Side-chain swaps in a nanobody modelled against a response regulator

The target is a response regulator from Alphaproteobacteria, possibly a single domain of the protein.

Target sequence: MIAPHPLTGVSVLVLEDNFYIAEESQRTLEDAGAHVLGPCRDLEETLQALQDNHPHCAVVDINLGQGPTFEPARALRAAGVAVLLVTGYDSAIIPPDLKDAPCLHKPVDARRLVTAVASTCHRKS

Starting nanobody (VHH), numbered sequentially like the target: QVQLVESGGALVQPGGSLRLSCAASGFTLYGHIMRWYRQAPGKEREWVAGMLSKYDFISYEDSVKGRFTISRDDARNTVYLQMNSLKPEDTAVYYCNVDLDRDYWGQGTQVTVSS

All structures here are computer models, and every effect on binding is predicted from them rather than measured.

The first mutant carries D101I in the binder's CDR3, and predicted binding moves downward. Neither the starting design nor the mutant can be placed on the target with confidence, so no contact explains the cost of trading a carboxylate for a branched hydrocarbon. The starting design remains the current lead.

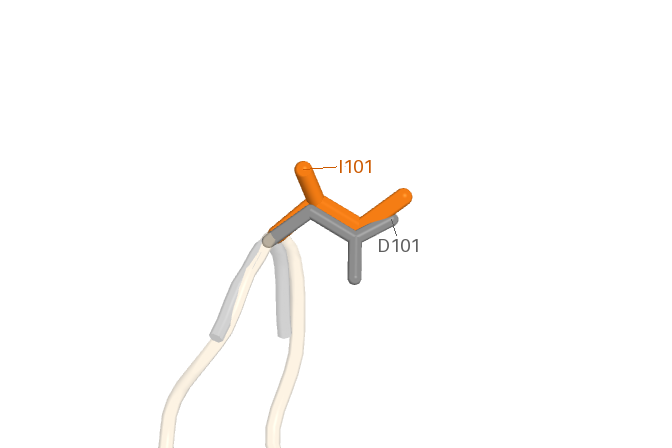
D101I with the old binder overlaid on the new pose and no target residue near enough to draw; close-ups show the old side chain in gray, the new one in orange and target residues in blue. Only one of the repeated predictions is pictured each time, with dashes for its possible hydrogen bonds; only those that persist from model to model count as bonds in the text.

F57V, in CDR2, appears to impair predicted binding to the target. The swap replaces a broad aromatic ring with a short aliphatic side chain, but the binding mode is uncertain both before and after, leaving the loss unexplained. F57 is retained.

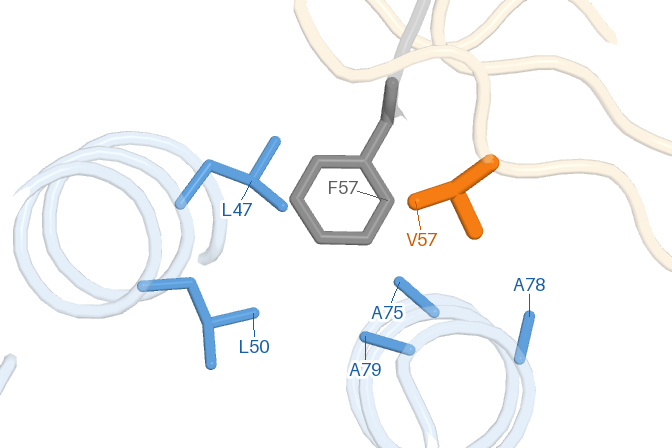
F57V with target residues L47, L50, A75, A78 and A79.

Y55V, also in CDR2, probably gives a far better binder, according to the models. The nanobody now adopts a credible pose, in which V55 just grazes target L43 and E71. Such light contact hardly accounts for so large a gain, and one possible reading is that the bulky tyrosine obstructed this approach. The mutant becomes the current lead.

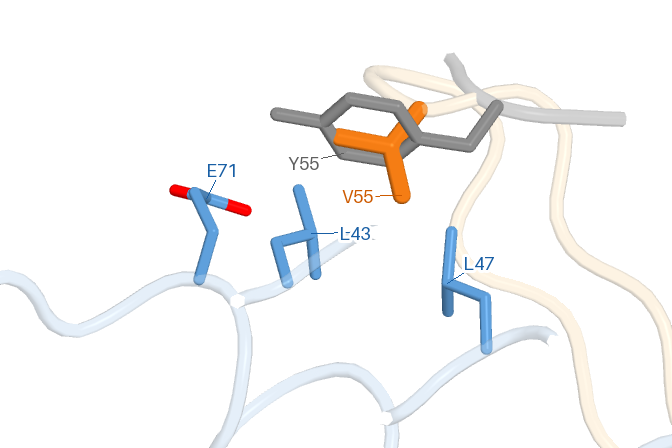
Y55V with target residues L43, L47 and E71.

If we introduce S59M into CDR2, we can expect much looser binding. In the current lead, S59 rests against target A79, whereas the methionine mutant has no reliable pose. A serine already touching so small a residue suggests closely spaced surfaces, with little room for a long side chain. The swap is dropped.

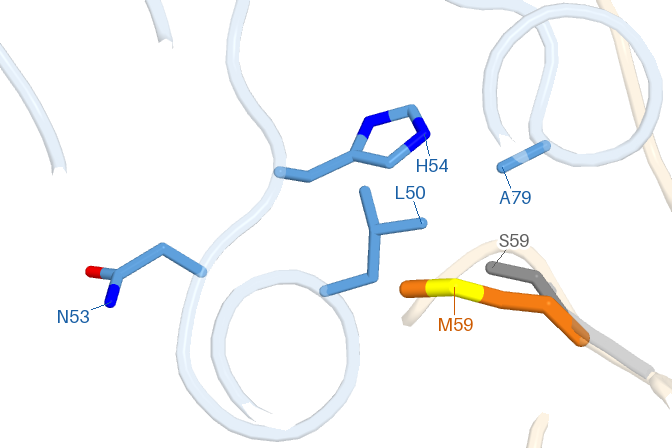
S59M with target residues L50, N53, H54 and A79.

Relative to the current lead, L100A in CDR3 makes the nanobody a better predicted binder. Both L100 and A100 form a main-chain hydrogen bond with the backbone of target D97, an interaction that needs no particular side chain. The unchanged contact does not explain the gain. L100A joins Y55V in the current lead.

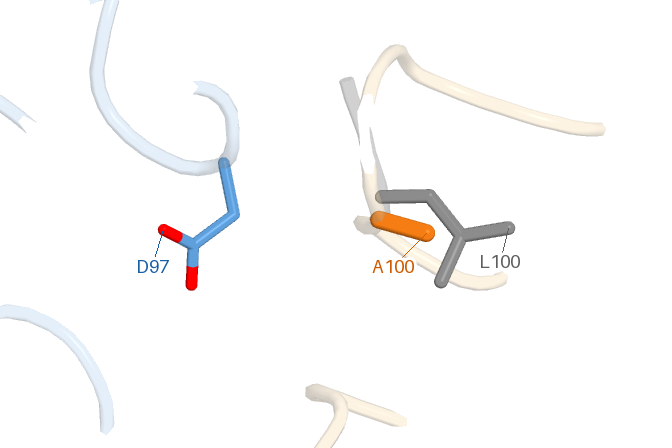
L100A with target residue D97.

With F57L, predicted binding goes sharply downward. Binder F57 lies across a hydrophobic patch formed by target L47, L50, A75, A78 and A79, and with leucine the pose becomes uncertain. Leucine is also nonpolar, so the patch seems to need the area or flat shape of the ring as well as its hydrophobicity. The current lead is unchanged.

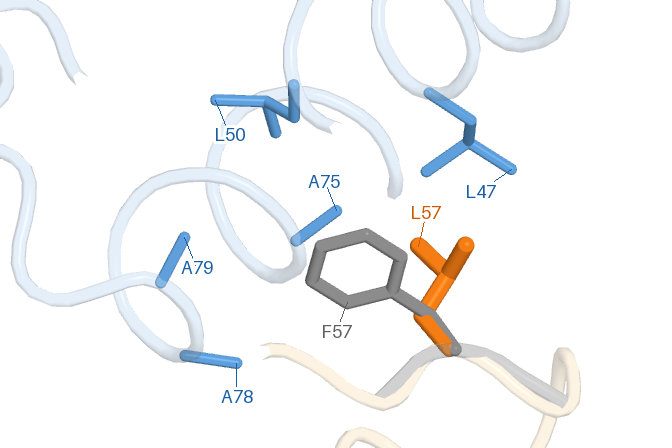
F57L overlaid on the earlier design's pose, with target residues L47, L50, A75, A78 and A79.

D101Y appears to weaken binding in the models. Binder D101 only brushes target P96, and tyrosine does no more, although aromatic rings often stack well on proline. The larger side chain finds no additional partner, but the contacts do not show why it fares worse. D101 stays.

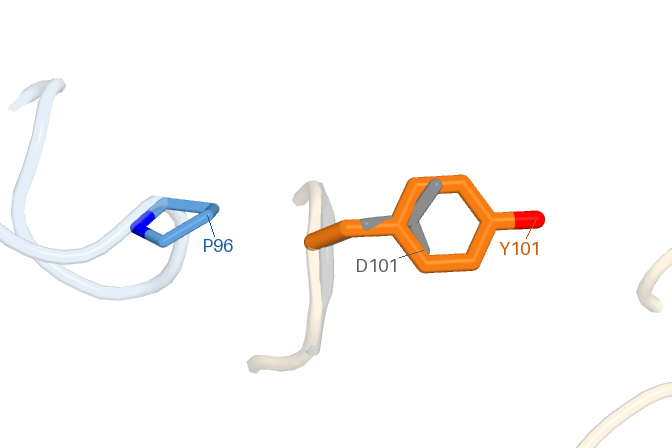
D101Y with target residue P96.

I33V, in CDR1, probably yields a better binder by prediction. I33 sits against target R74, R77 and A78, while V33, shorter by one carbon, keeps R74 and A78 and no longer reaches R77. Since the gain comes with less contact, the isoleucine may have been a little too large for its place against this helix. The current lead now carries Y55V, L100A and I33V.

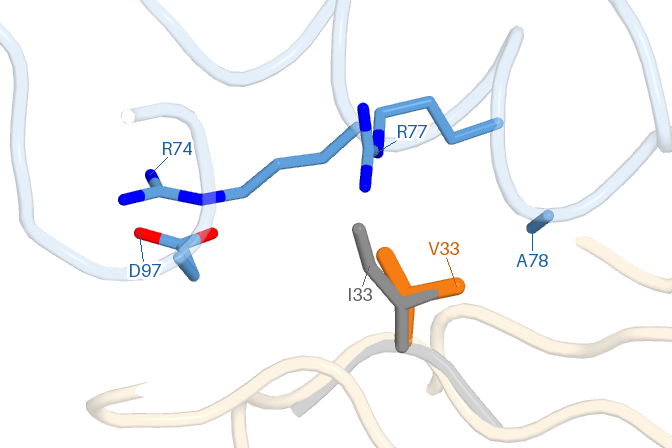
I33V with target residues R74, R77, A78 and D97.

If we introduce G50I into CDR2, the expected result is far looser binding. Binder G50 lies just within reach of target A78, and the isoleucine mutant cannot be positioned with confidence. Glycine has no side chain, so a branched one here plausibly crowds either the target helix or the neighbouring binder residues. The swap is discarded.

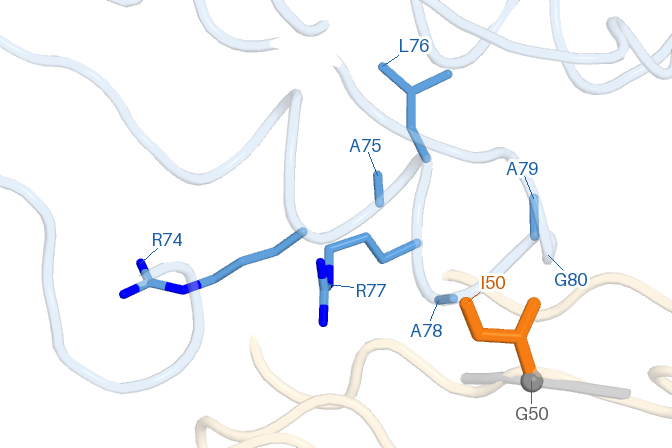
G50I overlaid on the earlier design's pose, with target residues R74, A75, L76, R77, A78, A79 and G80.

Compared with the current lead, L52E in CDR2 makes the nanobody a poorer predicted binder. L52 nestles against target R74 and A75, whereas E52 touches only R74 and forms no salt bridge with it. The site apparently favors nonpolar contact with the alanine and the arginine's hydrocarbon stem over an opposite charge. L52 is kept.

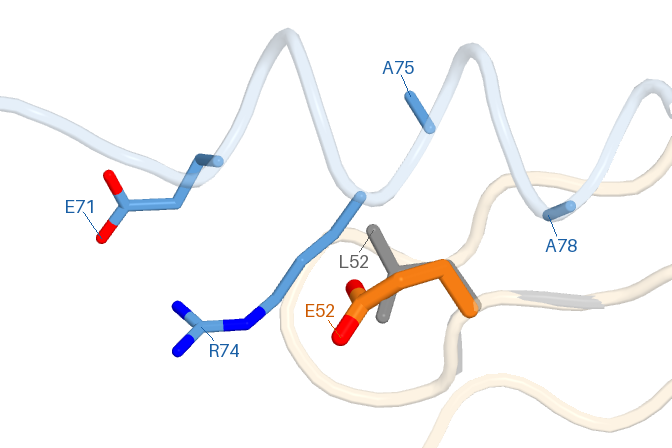
L52E with target residues E71, R74, A75 and A78.

For D101S, predicted binding moves in neither direction. Binder S101 skims target P96 just as the aspartate does, so the negative charge seems dispensable. Together with the isoleucine and tyrosine mutants, this suggests a peripheral position that tolerates small polar residues better than large hydrophobic ones. The current lead keeps D101.

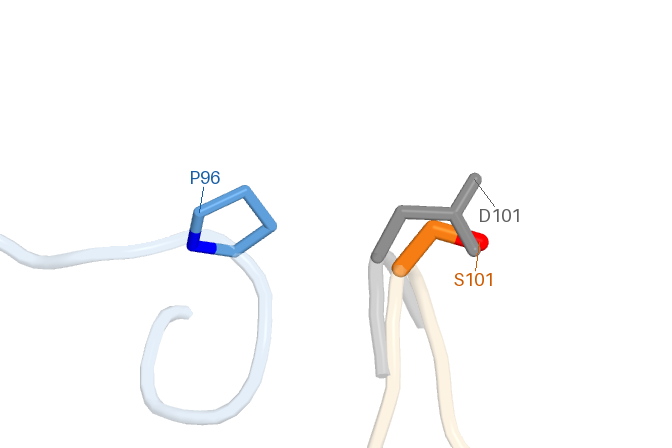
D101S with target residue P96.

F57R appears to impair modelled binding severely. The ring's contacts with target L47, L50, A75, A78 and A79 give way to an uncertain pose. Arginine is large, but it is flexible and charged, and burying it among leucines and alanines would probably cost hydration with little in return. The swap is not adopted.

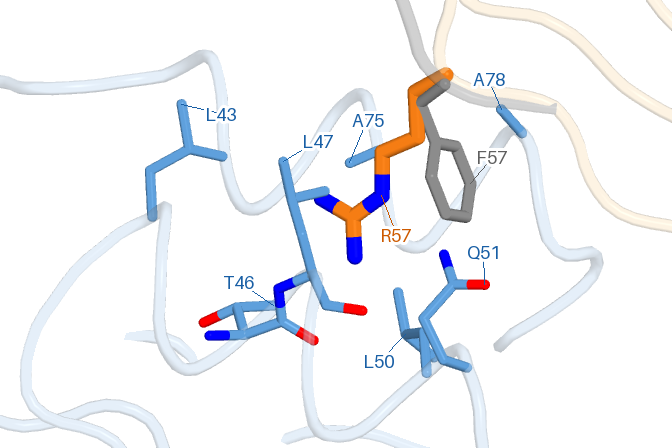
F57R overlaid on the earlier design's pose, with target residues L43, T46, L47, L50, Q51, A75 and A78.

F57L, now made in the lead that includes I33V, is predicted to give a much worse binder. Once again the phenylalanine's seat on the target's leucine and alanine patch is replaced by no dependable pose. The improvement in CDR1 does not seem to make the ring any less necessary, and F57 stays.

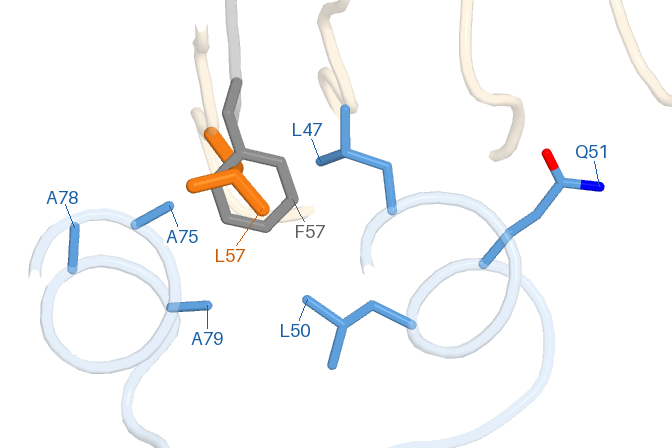
F57L with target residues L47, L50, Q51, A75, A78 and A79.

If we introduce G50A, the models anticipate much looser binding. The nanobody shifts to a different pose, in which binder A50 lightly touches target L47 instead of lying near A78 as the glycine does. Even a methyl group thus seems incompatible with the original arrangement, whether through crowding or through a backbone shape that suits glycine. G50 is retained.

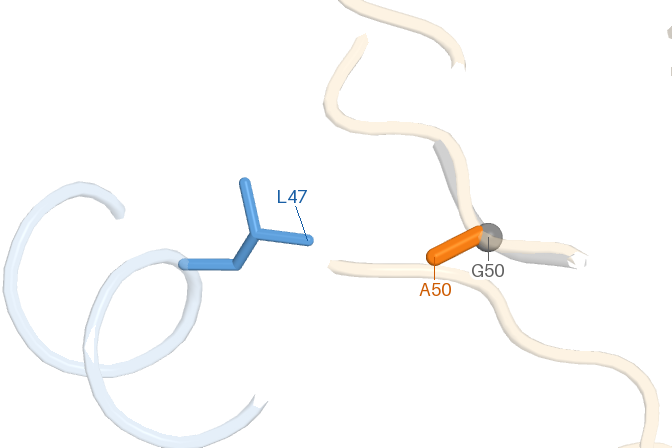
G50A with the old binder overlaid on the new pose, showing target residue L47.

Relative to the current lead, F57V makes the nanobody a far poorer predicted binder. The same swap lowered the prediction for the starting design, but here there is a defined contact to lose, between F57 and target L47, L50, A75, A78 and A79. Valine is presumably too short to span that surface, and the mutant has no trustworthy pose. The current lead stands.

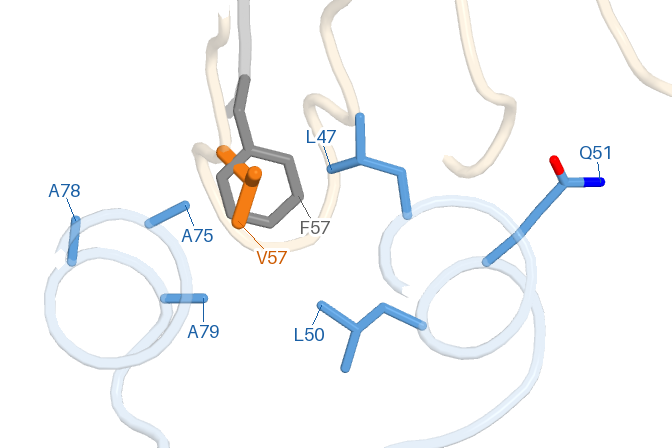
F57V with target residues L47, L50, Q51, A75, A78 and A79.

With V33L, predicted binding turns steeply downward. Binder V33 fits against target R74 and A78, while the leucine mutant lacks a well-defined pose. Leucine has the same mass as the original isoleucine but branches farther from the backbone, so this site appears to prefer a compact residue that branches at the beta carbon. V33 is kept.

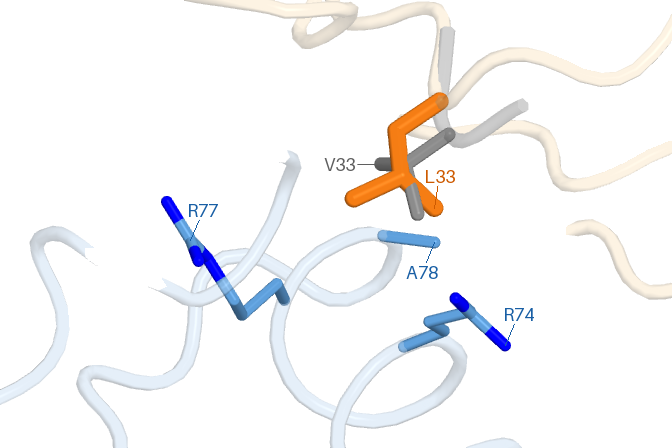
V33L with target residues R74, R77 and A78.

A100M appears to leave predicted binding about the same. Binder M100 preserves the backbone hydrogen bond with target D97, and elsewhere binder K54 comes to rest against target E71 without a net benefit. Because methionine does as well as alanine, size alone cannot explain why leucine did worse at this position. The current lead keeps A100.

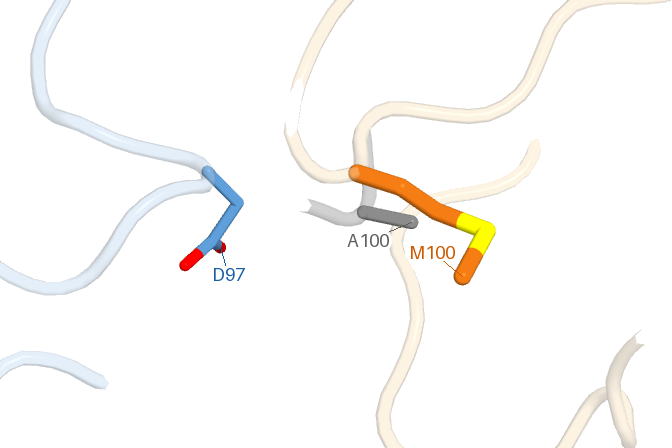
A100M with target residue D97.

R35M, in the binder's CDR1, probably gives a far worse binder in the models. R35 donates a hydrogen bond to the backbone of target R77 and leans on A78, despite lying close to R77's own positive charge. Methionine removes that repulsion but cannot donate the bond, and the pose becomes uncertain. The hydrogen bond may well outweigh the charge penalty, and R35 is retained.

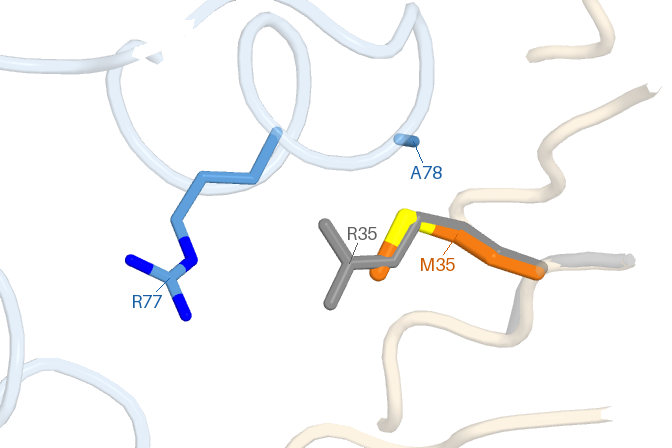
R35M overlaid on the earlier design's pose, with target residues R77 and A78.

The best design overall combines Y55V, L100A and I33V. It is predicted to bind far better than the starting nanobody, with moderate confidence in the modelled interface.

Final sequence: QVQLVESGGALVQPGGSLRLSCAASGFTLYGHVMRWYRQAPGKEREWVAGMLSKVDFISYEDSVKGRFTISRDDARNTVYLQMNSLKPEDTAVYYCNVDADRDYWGQGTQVTVSS

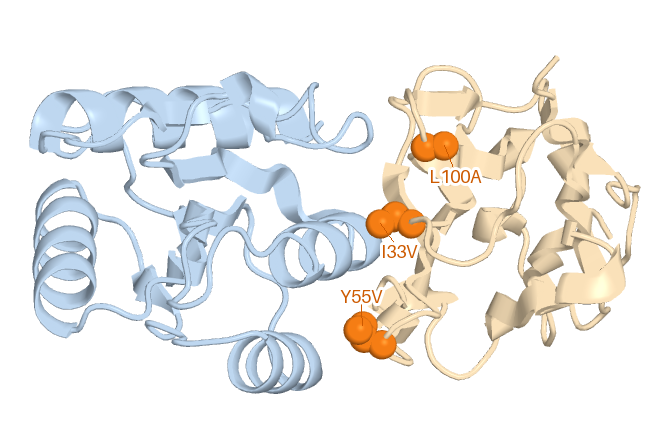
The whole final complex, with the target in pale blue, the binder in pale orange and the side chains that differ from the start as orange spheres.

The predictions favor a binder that fits closely around the target helix bearing R74, A75, R77, A78 and A79 and covers the adjoining L47 and L50. The hydrophobic part of this surface is best served by phenylalanine at binder position 57, with leucine at 52 against target R74 and A75. Beside them, the models prefer small binder residues: valine at 33 and 55, glycine at 50 and serine at 59.

The favored polar contacts largely address the target's backbone. Binder R35 bonds to the main chain of target R77, and binder position 100 to that of target D97, with alanine or methionine serving about equally. In the final model, framework W47 also bonds to the backbone of target A78 while covering A78, A79 and G80, the backbone of framework Y60 bonds to target H54, and binder D99 forms a salt bridge with target R77. No swap tests these last residues, or binder D103, which lies near the like charge of target D100.

The predictions argue against replacing the binder's ring at 57 with a smaller or charged residue, adding any side chain at 50, enlarging 33 or 59, restoring tyrosine at 55 or leucine at 100, placing an acid at 52, removing the hydrogen-bond donor at 35, and putting a large hydrophobic residue at 101. Overall, they favor an aromatic anchor and well-placed hydrogen bonds, surrounded by side chains compact enough to let the two surfaces meet.